Substitutions in a minibinder designed against an Undibacterium DUF4936 family protein

The starting design was an 85-residue helical minibinder, which lay with its third and fourth helices against the strands of a DUF4936 family protein from Undibacterium. The target sequence may represent one domain of that protein. All structures were modeled, and every effect on binding is a prediction rather than a measurement.

Target sequence: MDCYIYYKTTAEHESQVIACTKLLQQAVAETMGLQMRLQRRPEAGAGLLTWMEIYRDIPADFHSSLTKLINQHKLISLISGERHAEYFMDALVCA

Starting design: MSPRSLSELAELEPDRILEELAWEFGEFLEEVAGKGREEAERMYMEFFWELLDLEDEVAARSGSPRVIERIEELMREILRRMSAL

Predicted structure:
């Protein structure tokens, strides 16, 4: 199962977002053994930057664990609008 | 360039947006099918960003619920395909 999280921030907050997501990436690696990929659109639209966090092969308790970590970080205060999360199951059952 | 910036479609009437979006998505799927995994991922991500821009422009203009819902369906489909790579 994979999770994609995307949200917008003001371009003014770019450095703060990078700093917060680096701390989150480290916490995710330490507590869940997961590697977070962070991508950002190359260009801002209407003064907003769009970010995507990508998590692959997440554990069953990923949502609750990530929520605890996010609540410990200031990233939420930097987000403009909604923080979107989409989850996808592996459709293939491999033996 | 064909509406290479999907956000330009927001100027059209809702039914026309849906028709043009269906065409663009079909052409995109044909083009990405011939690519390797890493190039396909890059192309899916780029198309996702284009859909997000279109959604913002539609919301700022007509705000058509039908069009917005369809765009969000396509955005989820792009992420699903990218996850399946």
């Amino acid at each position: 199962m994979d999770c994609y999280i995307y949200y917008k921030t003001t371009a003014e907050h770019e450095s703060q977002v990078i700093a917060c997501t680096k701390l989150l990436q480290q916490a995710v690696a330490e507590t869940m053994g997961l590697q977070m990929r962070l991508q950002r659109r190359p260009e801002a639209g209407a003064g907003l930057l769009t970010w995507m966090e990508i998590y692959r092969d997440i554990p069953a308790d990923f949502h609750s664990s990530l929520t605890k970590l996010i609540n410990q970080h200031k990233l939420i205060s930097l987000i403009s609008g909604e923080r979107h999360a989409e989850y996808f199951m592996d459709a293939l059952v491999c033996a | 360039m064909s509406p290479r910036s999907l956000s330009e479609l927001a100027e059209l009437e809702p039914d026309r947006i849906l028709e043009e979006l269906a065409w663009e998505f079909g052409e995109f799927l044909e083009e990405v099918a011939g690519k390797g995994r890493e190039e396909a991922e890059r192309m899916y991500m780029e198309f996702f960003w284009e859909l997000l821009d279109l959604e913002d422009e539609v919301a700022a203009r007509s705000g058509s619920p039908r069009v917005i819902e369809r765009i969000e369906e396509l955005m989820r489909e792009i992420l699903r395909r990218m996850s399946a790579l």

On binder helix 3, M45, F48, W49 and L52 covered a surface formed by target Y6, K8, R41, T50 and M52. Binder E41 formed salt bridges with target R37 and R56, as did binder D53 with target R41 and binder D56 with target K8. On helix 4, binder M75, R76, L79, R80, M82 and S83 met the region around target Y4, Y6, E86 and F88. Each trial altered the binder and was compared with the template, meaning the best design up to that point.

Trial 1 made L79->G in helix 4, where the leucine had rested against target Y4, M52, E86 and F88. Predicted affinity fell sharply relative to the template, and the binder could not be placed reliably. Glycine has no side chain to cover this largely hydrophobic patch and also tends to destabilize helices, so either effect may have contributed.

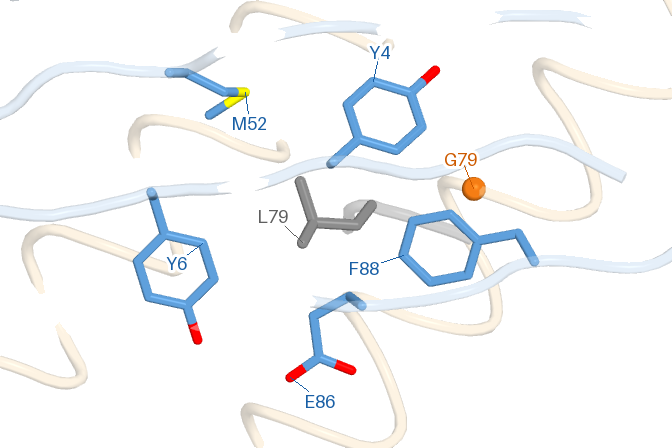
L79->G with target Y4, Y6, M52, E86 and F88; in the close-ups the old side chain is gray, the new one orange and target residues blue. In every panel, a dashed line is a polar contact in that particular model; some don't hold up in repeat predictions, and the text doesn't count them.

Trial 2 combined M45->Y/M82->R. The methionines had touched target M52 and Y4, respectively. In the model, the mutant looked like a step backward. Y45 left M52 for target Q39 and hydrogen-bonded to the backbone of target R40. R82 kept the Y4 contact and hydrogen-bonded to Q39, but brought a positive charge near target R37 and R56. Repulsion or lost hydrophobic contact may have outweighed the new bonds, although the two substitutions were not separated.

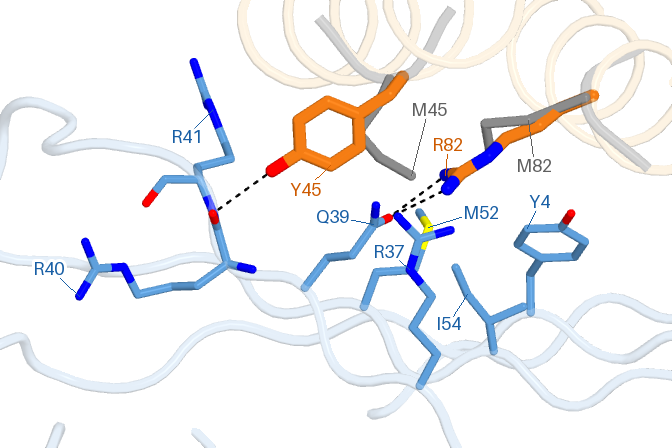
M45->Y/M82->R with target Y4, R37, Q39, R40 and M52.

Trial 3 made M45->L, replacing the helix 3 methionine that lay against target M52. This was probably a neutral change for predicted binding, and the template was retained. Leucine reached the same target residue, suggesting that a side chain of similar size and hydrophobicity could fill the role.

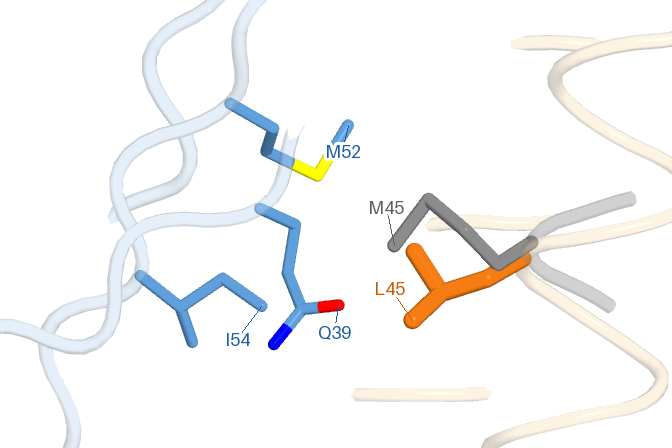
M45->L with target Q39, M52 and I54.

Trial 4 made F48->M in helix 3, where the ring had contacted target Y6 and M52. The expected effect was weaker binding. Methionine kept both partners and binder W49 gained contact with target R40, but binder M75 lost touch with target Y6. A flexible chain probably fitted against the tyrosine less well than a flat, rigid ring.

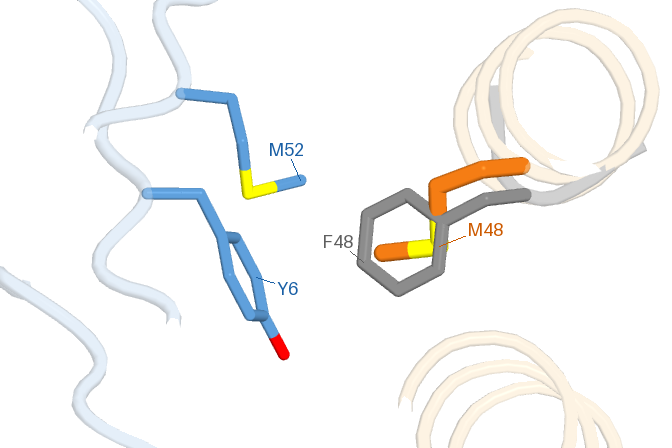
F48->M with target Y6 and M52.

Trial 5 made L79->T, returning to the leucine among target Y4, M52, E86 and F88. Predicted target engagement was greatly reduced, and no dependable binding arrangement emerged. Threonine is shorter, more polar and less suited to a helix, and probably could not cover the patch.

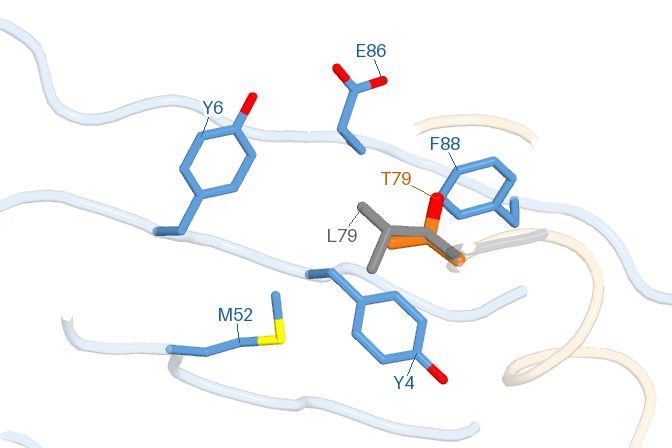
L79->T with target Y4, Y6, M52, E86 and F88.

Trial 6 made L52->D in helix 3, where the leucine had lain against target K8 and T50. Computed affinity rose markedly, and this variant became the template. The aspartate formed salt bridges with target K8 and R41, and kept the T50 contact while adding a hydrogen bond to it. Binder M45 and W49 also gained contact with target Q39, although binder R37 came near the like-charged target R56. The leucine had apparently occupied a polar, positive site that a carboxylate suited much better.

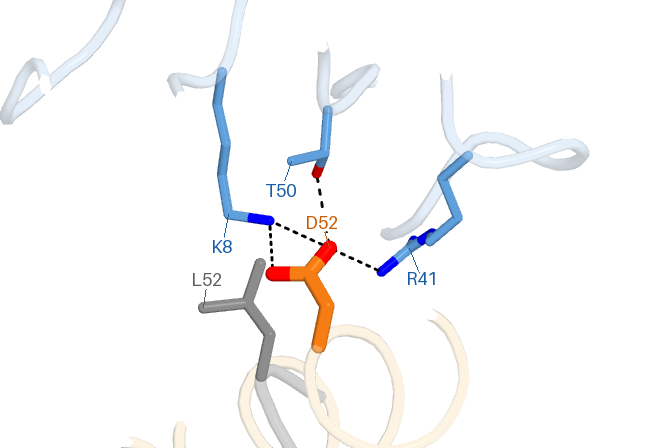
L52->D with target K8, R41 and T50.

Trial 7 made M45->I, at a methionine that now touched target Q39 and M52. The modeled mutant looked like a large step backward. Isoleucine retained only Q39, and binder W49 lost contact with target Q39 and P42. The close approach of binder R37 to target R56 also disappeared. Unlike leucine, isoleucine branches next to the backbone, and in this setting it may have disturbed the neighboring tryptophan.

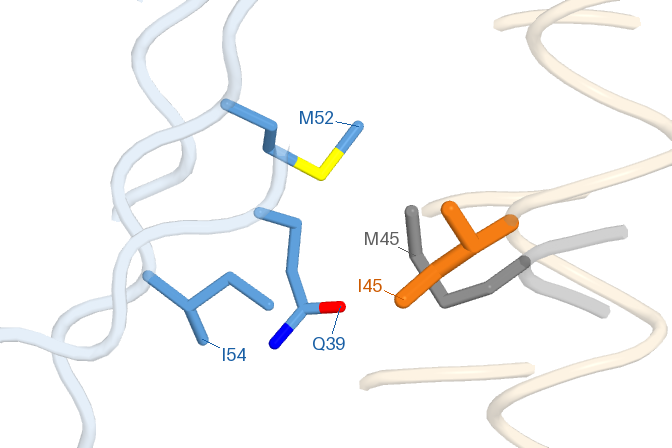
M45->I with target Q39, M52 and I54.

Trial 8 combined D52->P/D56->V in helix 3. Both aspartates had formed salt bridges with target K8 and R41, and D52 had also bonded to target T50. The result was probably a much poorer binder, for which the prediction gave no trustworthy placement. Both charges were removed and a proline entered the helix, so lost attraction could not be distinguished from backbone distortion.

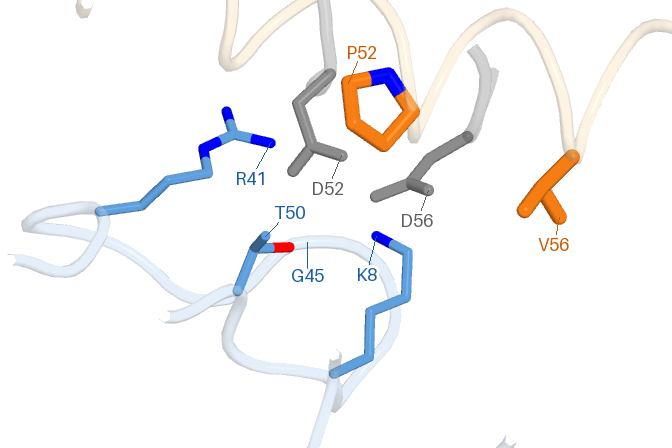
D52->P/D56->V with target K8, R41, G45 and T50.

Trial 9 combined F48->T/D53->P in the same helix. F48 had touched target Y6 and M52, and D53 had lain against target R41. Binding was expected to become much weaker. T48 only grazed M52, while P53 stayed against R41. Binder W49 gained contact with target W51, but binder L79 lost target Y6 and E86. Removal of the ring, a proline-induced kink, or both may have shifted the binder.

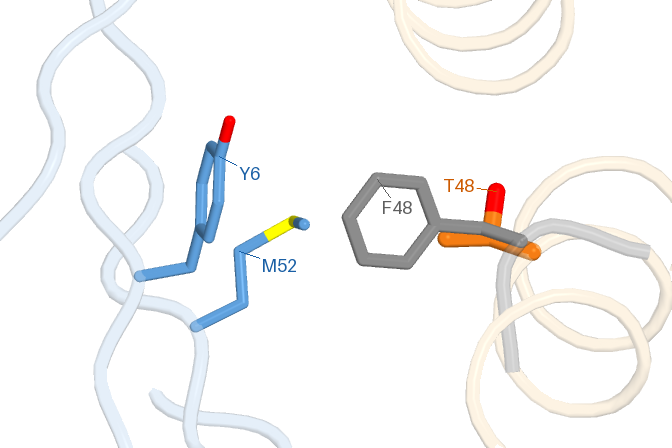
F48->T with target Y6 and M52.

Trial 10 made W49->S, replacing a helix 3 tryptophan that spanned target Q39, R40, R41, P42 and T50. Modeled engagement dropped steeply, and the position of the binder became uncertain. A small polar serine presumably could not replace the broad surface that the ring presented to this strand and loop.

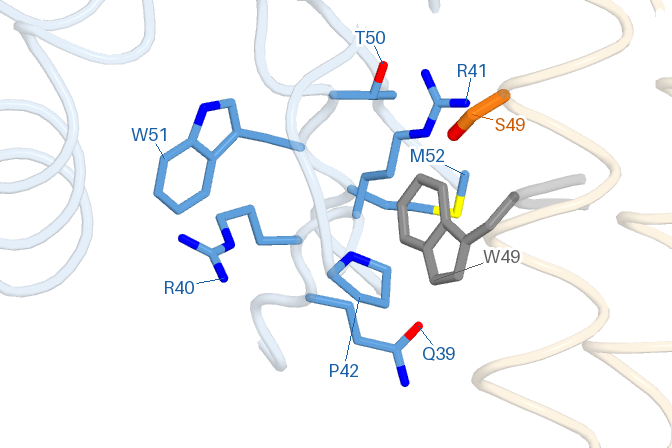
W49->S with target Q39, R40, R41, P42 and T50.

Trial 11 combined M45->I/W49->F. The methionine had touched target Q39 and M52, and the tryptophan target Q39 through P42 and T50. Predicted affinity rose, and the double variant became the template. I45 contacted Q39, while F49 kept the tryptophan's partners except P42. This design differed from that of trial 7 only at position 49, so phenylalanine was clearly preferred beside I45, perhaps because the smaller ring fitted better next to a branched neighbor. W49->F was not tried alone, leaving open whether I45 itself helped.

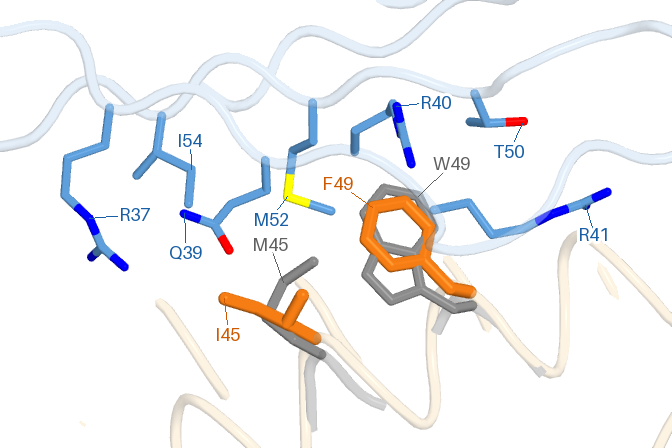
M45->I/W49->F with target Q39, R40, R41, T50 and M52.

Trial 12 combined D52->Q/L79->M. D52 had engaged target K8, R41 and T50, and L79 now touched target Y4, Y6, M52, E86 and F88. By prediction, the mutant was a major setback, with no reliable docked structure. Glutamine cannot form salt bridges, and methionine is more flexible than leucine, but the loss could not be assigned to either alone.

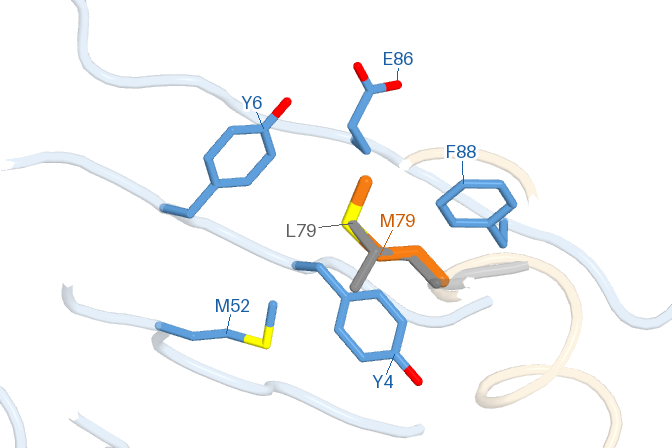
L79->M with target Y4, Y6, M52, E86 and F88.

Trial 13 made P14->G in helix 2, at a proline with no persistent target contact. The change was probably neutral for modeled affinity and was not carried forward. Glycine likewise stayed clear of the target, which would account for the result. Binder S83 lost some contact with target D2, at no evident cost.

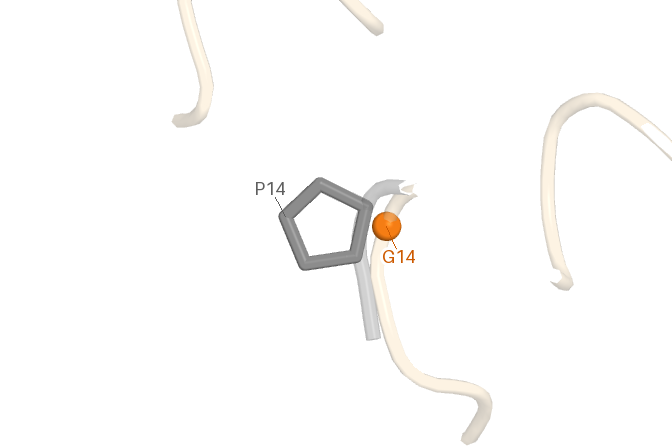
P14->G, with no target residue near enough to be drawn.

Trial 14 combined E41->S/L79->I. E41 had formed salt bridges with target R37 and R56, and L79 had sat among target Y4, Y6, M52, E86 and F88. The predicted effect was much weaker binding. S41 merely brushed R56, while I79 kept the leucine's partners except E86. Backbone hydrogen bonds from binder M82 to target R56 and from binder S83 to target Y4 disappeared, as did close contact between S83 and target D2. The missing salt bridges, a shift at the end of helix 4, or both may have been responsible.

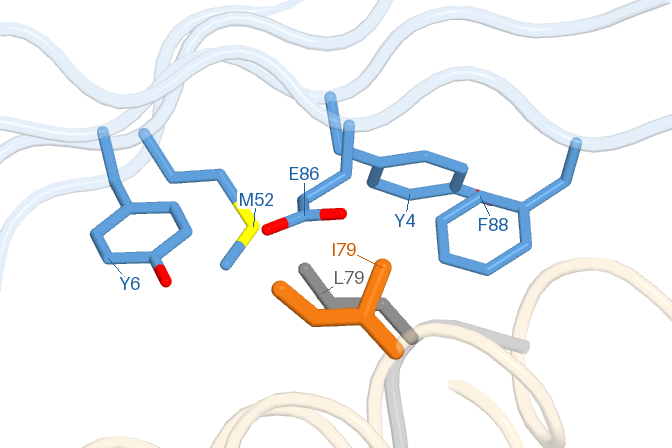
L79->I with target Y4, Y6, M52, E86 and F88.

Trial 15 made K35->E at a binder loop residue that had no consistent target partner. Computed engagement was comparable to that of the template, which was kept. The glutamate also found no partner, suggesting that added negative charge was useful only within reach of the target's basic residues.

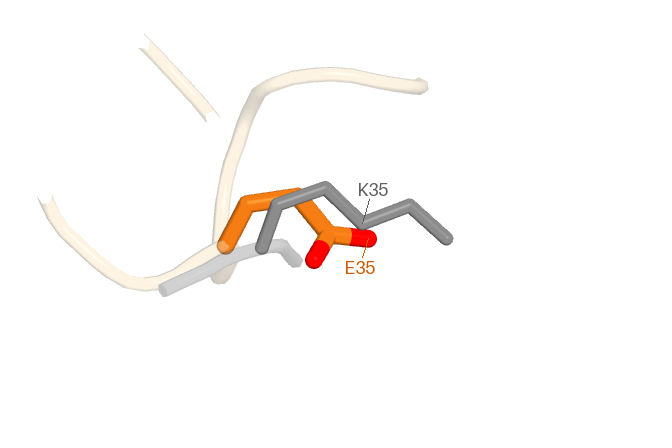
K35->E, with no target residue near enough to be drawn.

Trial 16 combined E41->Q/F48->H in helix 3. E41 had paired with target R37 and R56, and F48 had covered target Y6 and M52. Expected affinity fell greatly, and the model settled on no convincing complex. Glutamine removed the charge facing the arginines, and histidine put a smaller, polar ring on a hydrophobic surface. Either could have caused the decline.

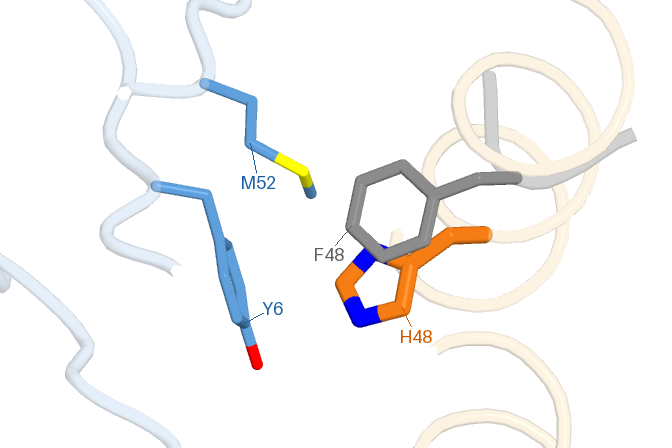
F48->H with target Y6 and M52.

Trial 17 made L79->A, at the leucine contacting target Y4, Y6, M52, E86 and F88. The mutant looked far worse in the prediction and could not be docked with confidence. Because alanine favors helices, this pointed to lost hydrophobic bulk as the likely problem shared with glycine and threonine.

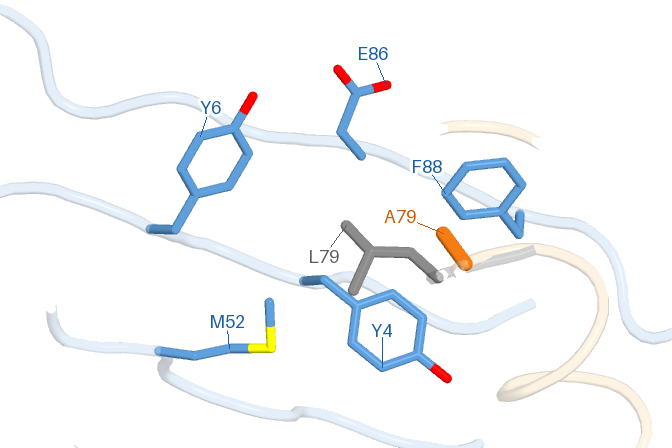
L79->A with target Y4, Y6, M52, E86 and F88.

Trial 18 made F49->Y, where the ring had touched target Q39, R40, R41 and T50. This was predicted to be a much worse binder. Tyrosine retained only R40 and R41. Farther away, binder M82 lost its backbone hydrogen bond to target R56, and binder S83 lost close contact with target D2. The added hydroxyl may have displaced the ring, although the contacts did not show why it was so poorly accommodated.

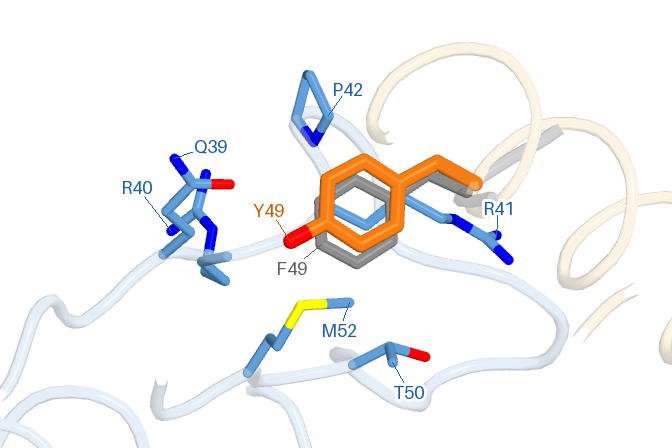
F49->Y with target Q39, R40, R41 and T50.

Trial 19 combined R80->M/S83->L in helix 4. R80 had lain against target F88, while S83 had touched target D2, Y4 and F88, with a hydrogen bond to D2 and a backbone hydrogen bond to Y4. Binding was predicted to weaken greatly, and no credible placement was found. Leucine lacks the serine hydroxyl and may have crowded the site, but a contribution from R80->M could not be excluded.

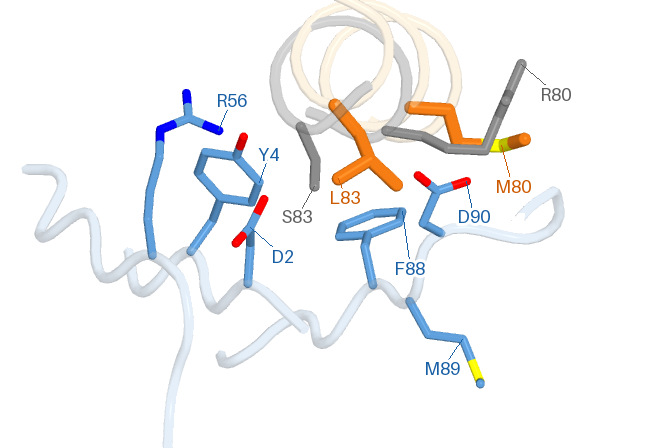
R80->M/S83->L with target D2, Y4, R56 and F88.

The best design overall came from trial 11 and carried M45->I/W49->F/L52->D. Its interface was modeled with confidence, and it was predicted to bind far better than the starting design.

Final design: MSPRSLSELAELEPDRILEELAWEFGEFLEEVAGKGREEAERMYIEFFFELDDLEDEVAARSGSPRVIERIEELMREILRRMSAL

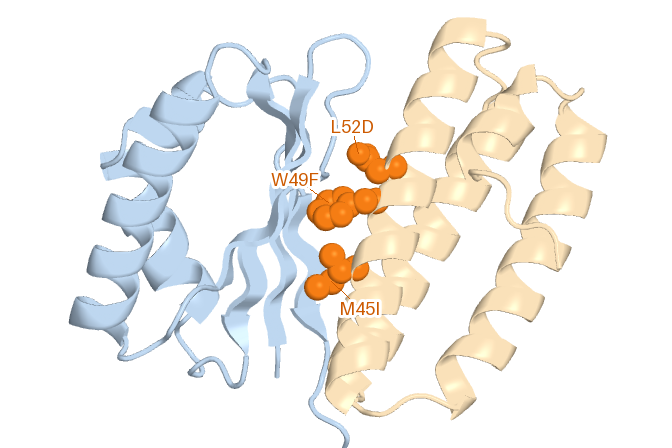
The whole final complex, with the target pale blue, the binder pale orange and side chains that differ from the start as orange spheres.

The predictions favored a binder that combined hydrophobic coverage of the target's strands with acidic side chains facing its basic residues. Leucine at binder position 79 suited the patch around target Y4, Y6, M52 and F88, and phenylalanine at 48 suited target Y6 and M52. Position 49 called for an aromatic ring against target Q39, R40, R41 and T50, with phenylalanine preferred to tryptophan or tyrosine when position 45 was isoleucine. Methionine and leucine were comparable at 45 in the starting design, whereas isoleucine there depended on its neighbor.

The clearest predicted gain came from aspartate at binder position 52, facing target K8, R41 and T50 and supported by binder D53 and D56. The models also favored keeping binder E41 opposite target R37 and R56, and a small hydrogen-bonding residue at 83 beside target D2, although these were tested only in paired substitutions. They argued against small side chains at 49 or 79 and against replacing the ring at 48. With the same caveat about pairing, they disfavored proline within helix 3, removal of the interface acids and added positive charge near the target's arginines.